# A nanobody on the helical face of a Solirubrobacter receiver domain

The surface covered by this nanobody was largely helical, with exposed valine, methionine, leucine, alanine and tryptophan side chains bordered by more polar helix and loop residues. It belonged to a response regulator receiver domain-containing protein from Solirubrobacter.

Target sequence: MPELPSALVVDDDPVSLMLLSAWATGAGLKPATATDGLQAHRILLSGLKPAVIVTDIEMPKLDGHALIKRVRENVALSTIPVIVVSSQPPEDEHEADHWFGKGDSARVTSVLRAVAAAAG

Starting nanobody: QVQLQESGGGLVQAGGSLRLSCKASGIILSGNFVTWYRQAPGKERELVALINIDGKTATVDSVKGRFTISRDNVQNTVYLEMNNLKPEDTAVYYCNAFNIKSADEYWGQGTQVTVSS

All structures and binding effects were predicted from modelled interfaces, and none was measured. Each mutant was made from the best design so far, called the template, and compared with it. Residues are numbered sequentially along each chain, not by an antibody scheme, and every mutation was in the binder.

## 1. A58G/F98L/I100L

In the starting binder, A58 in CDR2 lay against target V15. In CDR3, F98 covered target W23, G26 and T109, and I100 met target A22 and T25. Put simply, the three mutations were predicted to make the binder stick far more tightly, and this mutant became the template.

L100 kept the old contacts, L98 retained only W23, and G58 scarcely reached V15, from which binder L47 and V60 also withdrew. The gain thus came with less contact, perhaps because the binder settled with less strain. No single mutation could be credited.

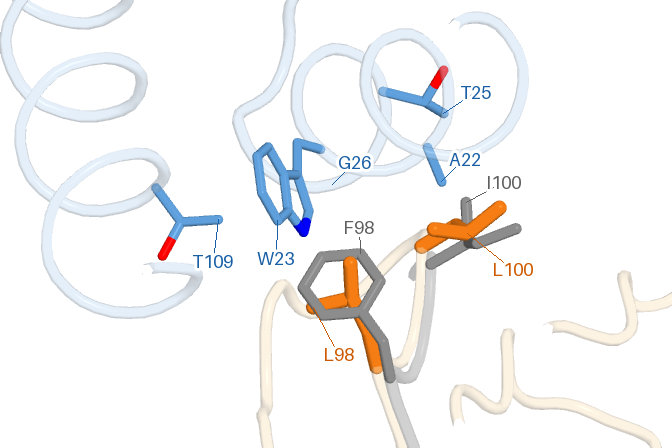
I100L and F98L beside target A22, W23, T25, G26 and T109, with old side chains gray, new ones orange and target residues blue. These views use one predicted model apiece and draw its polar contacts as dashes; some don't hold up in repeat predictions, and the text doesn't count them.

## 2. N52H/L98A

Binder N52 grazed target M18, while L98 rested on target W23. Much weaker binding was computed for this pair, and the template was kept.

H52 remained marginal, A98 had no stable partner, and binder D61 approached the similarly charged target D13. Alanine was probably too short to reach the tryptophan ring and shield it from water.

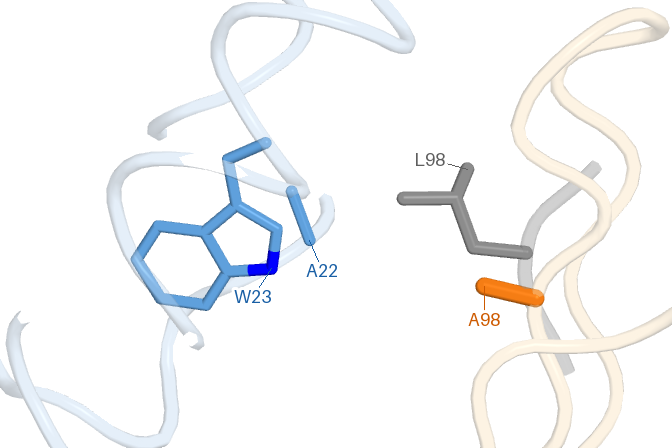
L98A beside target A22 and W23.

## 3. K56Y/L100S

Binder K56 lay along target M18, and L100 against target A22 and T25. Our model suggested that these mutations greatly hindered recognition, so neither was retained.

The mutant could not be placed reliably, leaving its contacts unknown. A small polar serine may have been a poor substitute for leucine on this patch, although the bulky tyrosine could also have interfered.

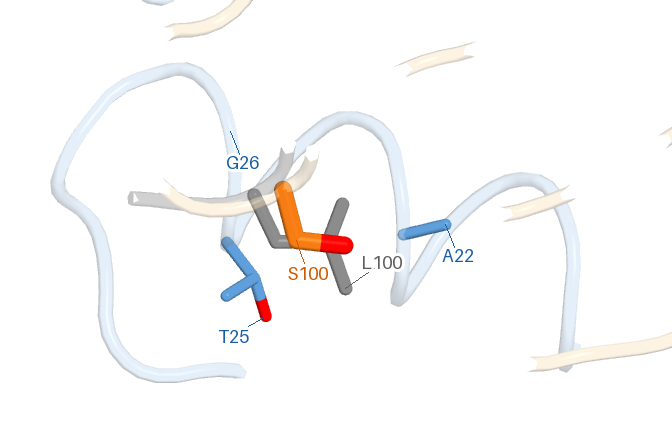
L100S beside target A22, T25 and G26.

## 4. F33L/I53P/L100I

F33 in CDR1 spanned target M18, L19 and A22, I53 had no persistent contact, and L100 met target A22 and T25. In the model, the combination appeared to impair binding severely, and the template stood.

I100 kept both partners, but L33 only brushed L19 and A22, and binder L98 lost target W23. Removing the broad aromatic ring was a plausible cause, and proline may also have distorted CDR2.

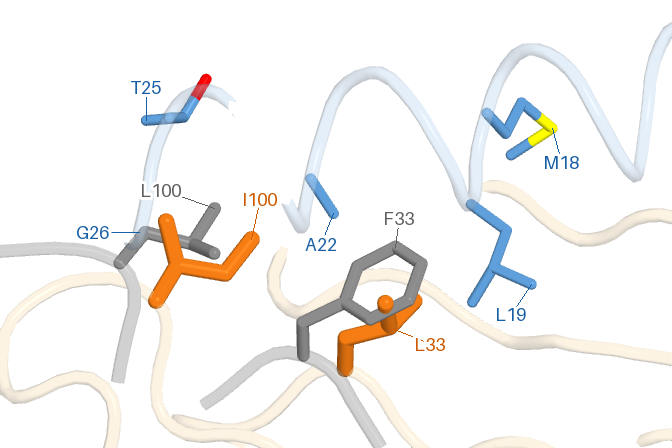
L100I and F33L near target M18, L19, A22, T25 and G26.

## 5. F33Y/A103S

Binder F33 covered target M18, L19 and A22, while A103 in CDR3 touched target R113. In short, the mutant was expected to stick far less tightly and was set aside.

No dependable binding geometry emerged. Each mutation added just a hydroxyl group, which is costly to bury without a hydrogen-bond partner. That cost may have applied in the nonpolar surroundings of position 33, though the two effects were not separated.

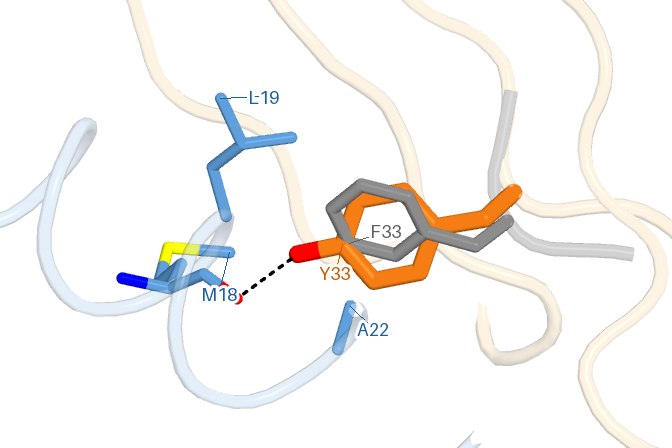
F33Y beside target M18, L19 and A22.

## 6. L50V/L100H

L50 in CDR2 bridged target V15, M18 and L19, and L100 touched target A22 and T25. The calculation gave weaker binding, leaving the template unchanged.

V50 no longer reached L19, and H100 lost A22. Binder L47, L98 and A103 gained contacts with target V15, A22 and G26, respectively, but these apparently did not make up for the fit of the two leucines.

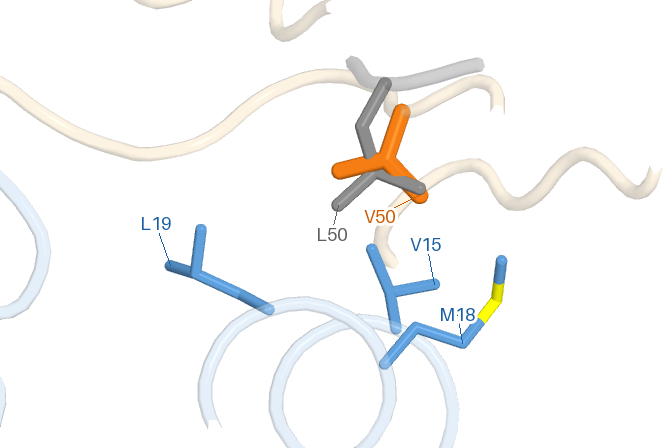
L50V beside target V15, M18 and L19.

## 7. K56S/G58N

Binder K56 leaned on target M18, and G58 lay just within reach of target V15. Modelling suggested that the pair strongly hindered recognition, and it was not carried forward.

S56 largely released M18, whereas N58 pressed against both V15 and M18, and binder L47 and V60 returned to V15. This recalled the starting design and hinted that a side chain at position 58 encouraged a less favorable seating, although the lost lysine contact may also have mattered.

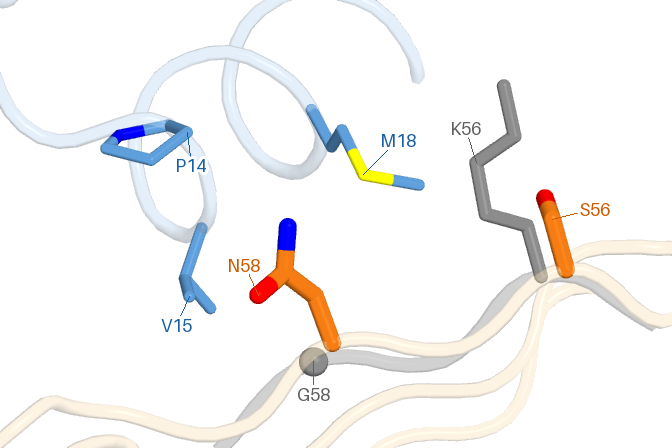
G58N and K56S near target P14, V15 and M18.

## 8. F33L/G58S/L98F

In the template, F33 covered target M18, L19 and A22, G58 skimmed target V15, and L98 met target W23. Together the mutations appeared to impair predicted binding greatly, so the template remained.

L33 held only L19. F98 spread over target A22, W23, G26 and T109, binder S58, L47 and V60 all engaged V15, and binder A103 reached G26. Again, more contact was no guarantee of a better design. Thinner packing at position 33 and renewed bulk at 58 and 98 were all possible causes.

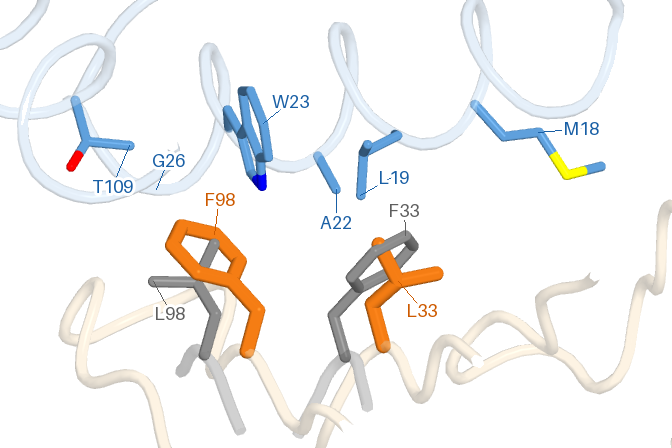
L98F and F33L among target M18, L19, A22, W23, G26 and T109.

## 9. T57S/A103P

Binder T57 made glancing contact with target M18, and A103 rested against target R113. Put simply, the pair was predicted to make the binder stick more tightly, and this mutant became the template.

S57 and P103 preserved those contacts. Binder L98 gained target A22, L100 lost target T25, and binder D61 moved near target D13 despite their like charges. Proline restricts the backbone and may have reshaped CDR3, but its effect could not be distinguished from that of T57S.

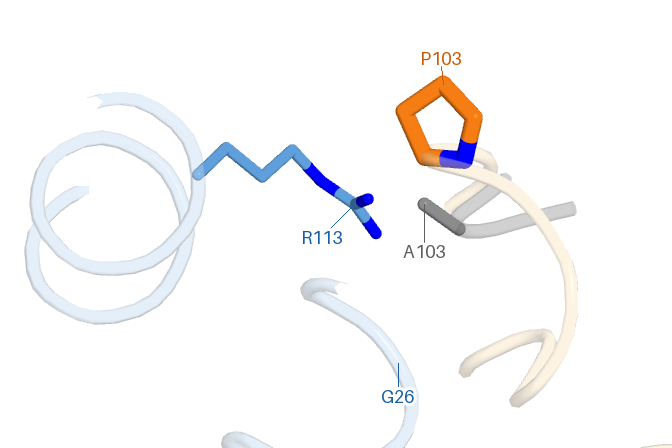
A103P beside target G26 and R113.

## 10. T35I/L50N/L100A

Binder T35 brushed target L19, L50 bridged target V15, M18 and L19, and L100 sat on target A22. Far weaker binding was computed for this mutant, which was discarded.

Its orientation on the target was uncertain. Exchanging one leucine for a polar amide and trimming another to a methyl group probably removed much of the hydrophobic surface that located the binder.

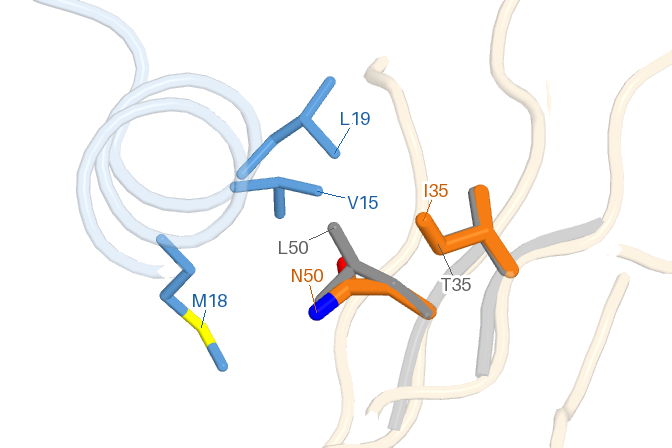
L50N and T35I, laid onto the template's pose, near target V15, M18 and L19.

## 11. L100V/E105L

Binder L100 contacted target A22, and binder E105 formed a hydrogen bond with target S105. Our model suggested that the mutations severely hindered recognition, and the template was retained.

V100 only grazed target T25 and G26, while L105 lay against target S105 and A106 without the hydrogen bond. In the framework, Y37 gained hydrogen bonds to target S105 and the K102 backbone, but R45 lost its bond to the backbone of target G103, and L47 left target L19. The new interactions seemingly could not replace the original polar links and leucine's reach to A22.

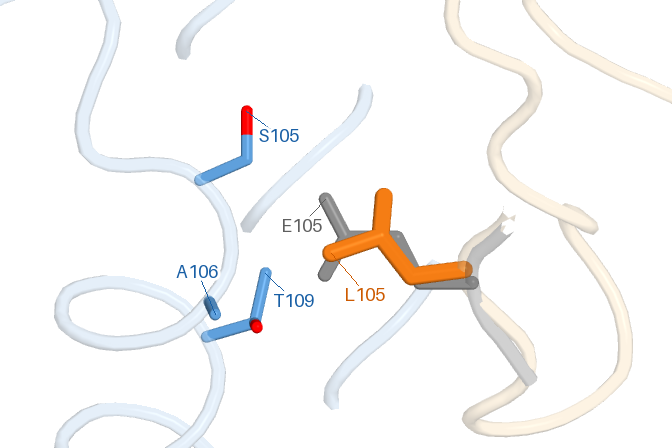
E105L beside target S105, A106 and T109.

## 12. G58A/L100I/S102R

Binder G58 and S102 lightly touched target V15 and G26, respectively, and L100 met target A22. The combination appeared to impair modelled binding sharply and was dropped.

No trustworthy pose was available to explain the loss. Two mutations restored starting residues, consistent with a preference for G58 and L100, but the large, charged arginine could also have been responsible.

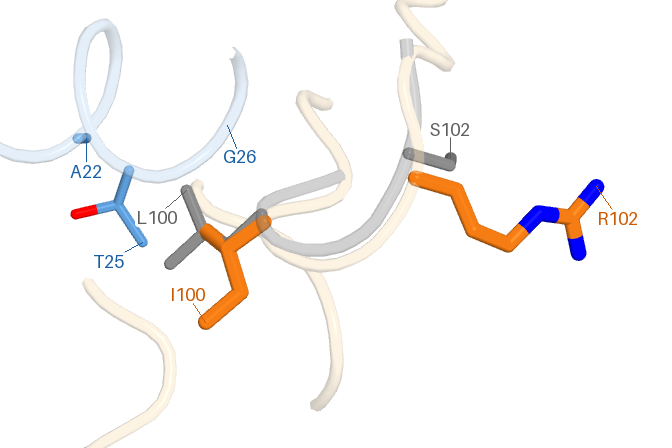
L100I and S102R near target A22, T25 and G26.

## 13. K56F/E105N

By now binder K56 only skimmed target M18, while E105 still bonded to target S105. In plain terms, the mutant was expected to hold the target much less tightly, and the template stayed.

F56 settled onto M18, and N105 touched S105 without a hydrogen bond. Binder Y37 bonded to the backbone of target K102, L47 regained target V15, and D61 left target D13. As with the E105L mutant, binder R45 lost its bond to target G103, suggesting that the glutamate helped keep this polar edge aligned.

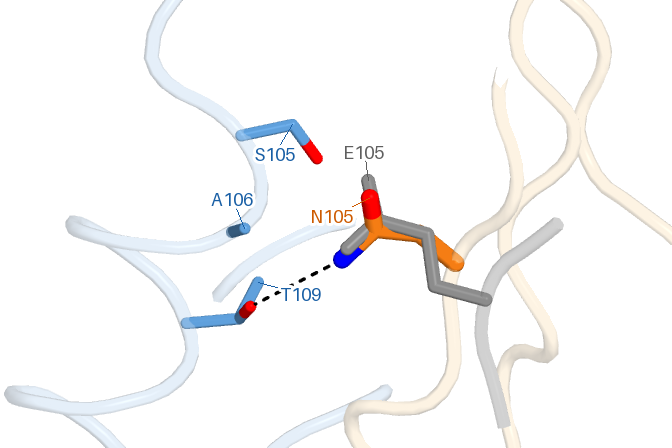
E105N beside target S105, A106 and T109.

## 14. T35V/L50Y/P103L

Binder T35 lay at the fringe of target L19, L50 covered target V15, M18 and L19, and P103 met target R113. The computed result was much weaker binding, so the template was unchanged.

The model found no convincing placement. Tyrosine may have been too large for the space leucine filled, though the other mutations could have contributed.

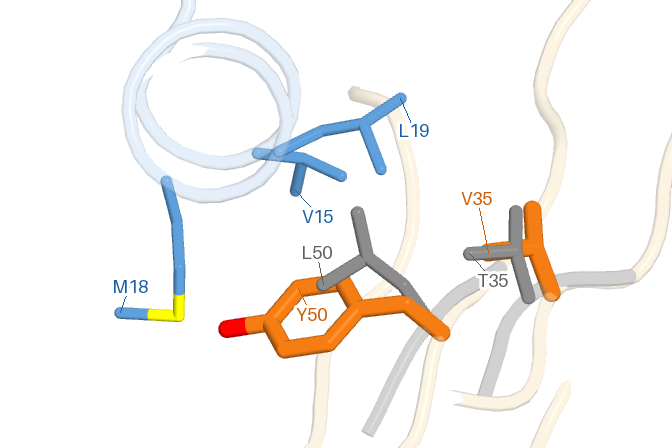
L50Y and T35V near target V15, M18 and L19.

## 15. T35L/G58F/L98F

Binder T35 and G58 scarcely touched target L19 and V15, respectively, while L98 lay across target A22 and W23. Our model indicated that the mutations greatly hindered recognition, and none was kept.

The binding geometry was unresolved. All three residues had grown, so crowding was a reasonable but unconfirmed explanation.

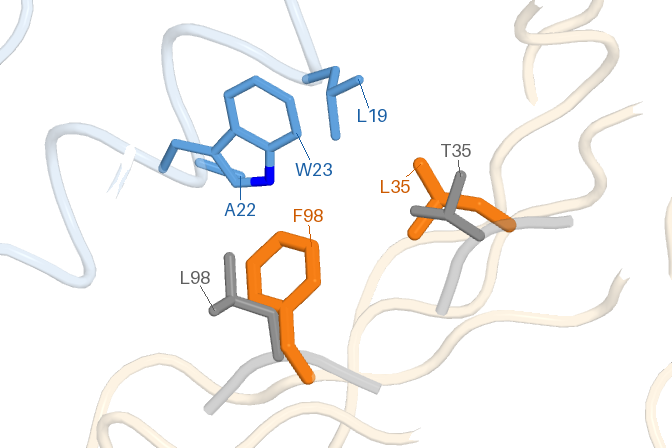
L98F and T35L near target L19, A22 and W23.

## 16. S102T/P103G

In CDR3, S102 brushed target G26 and P103 rested on target R113. The pair appeared to improve predicted binding, and this mutant became the template.

T102 still only grazed G26, and the binder's new G103 made faint contact with G26 and R113. These contacts did not explain the gain. Glycine may have let the loop relax, and proline's rigidity was evidently not required.

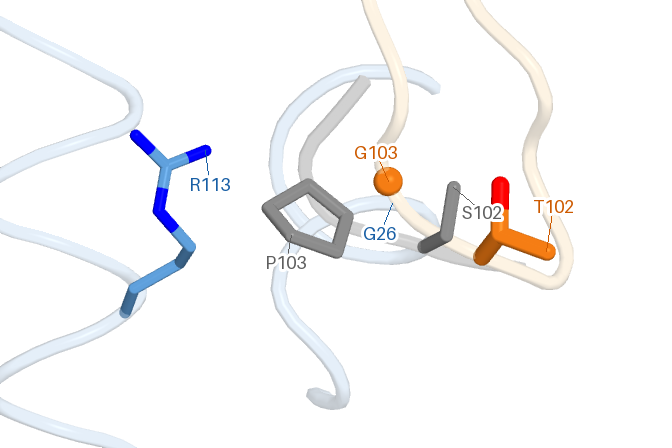
P103G and S102T beside target G26 and R113.

## 17. F33L/L50I/T59S

Binder F33 spanned target M18, L19 and A22, L50 bridged target V15, M18 and L19, and T59 skimmed V15. Put simply, these conservative mutations were predicted to make the binder stick far less tightly, and the template was kept.

L33 retained only A22, and I50 held V15 and L19, so neither covered M18. The binder shifted, with Y37 engaging target K102 and V60 reaching V15, while L98 lost target A22 and W23 and R45 lost its bond to target G103. Poorer packing at the center probably unsettled the rest of the interface.

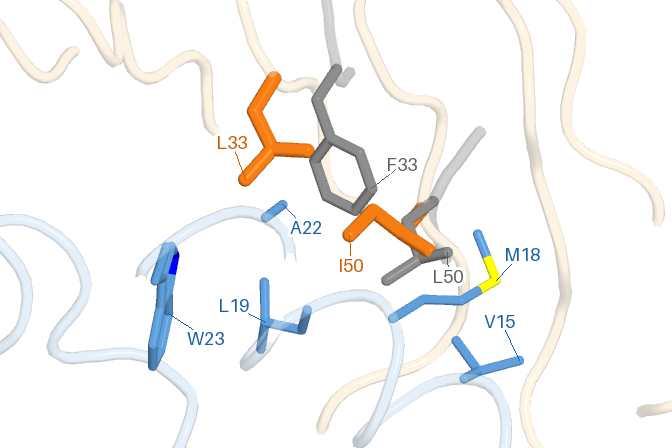
L50I and F33L near target V15, M18, L19, A22 and W23.

## The resulting design and what the target favored

The best design overall was mutant 16, which carried T57S/A58G/F98L/I100L/S102T/A103G relative to the start. Its interface was modelled with confidence, and its predicted binding was far better than that of the starting nanobody.

Final nanobody: QVQLQESGGGLVQAGGSLRLSCKASGIILSGNFVTWYRQAPGKERELVALINIDGKSGTVDSVKGRFTISRDNVQNTVYLEMNNLKPEDTAVYYCNALNLKTGDEYWGQGTQVTVSS

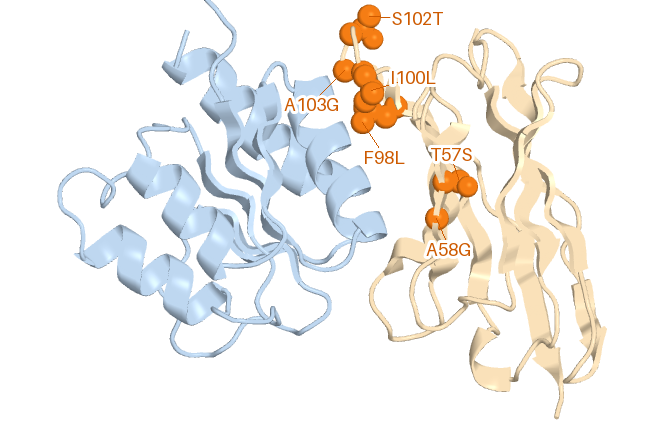
The whole final complex, with the target pale blue, the binder pale orange and side chains that differ from the start as orange spheres.

The predictions favored a closely fitted hydrophobic center: phenylalanine at binder position 33 over target M18, L19 and A22, and leucine at 50 over target V15, M18 and L19. Leucine also suited position 98, against target A22 and W23, and position 100, against A22. Framework L47 and Y37 added contact with target L19 and G103, respectively. At the polar edge, the favored designs kept hydrogen bonds from binder E105 to target S105 and from binder R45 to the backbone of target G103.

At the rim, the predictions favored glycine at binder position 58 and left room for change at 57, 102 and 103. They disfavored mutants that shrank, enlarged, rebranched or added polarity to the central side chains, replaced E105, or put a side chain at 58. Because the mutations always came in groups, these preferences remained inferences, but together they pointed to matching the shape of the helix as a better guide than adding contacts.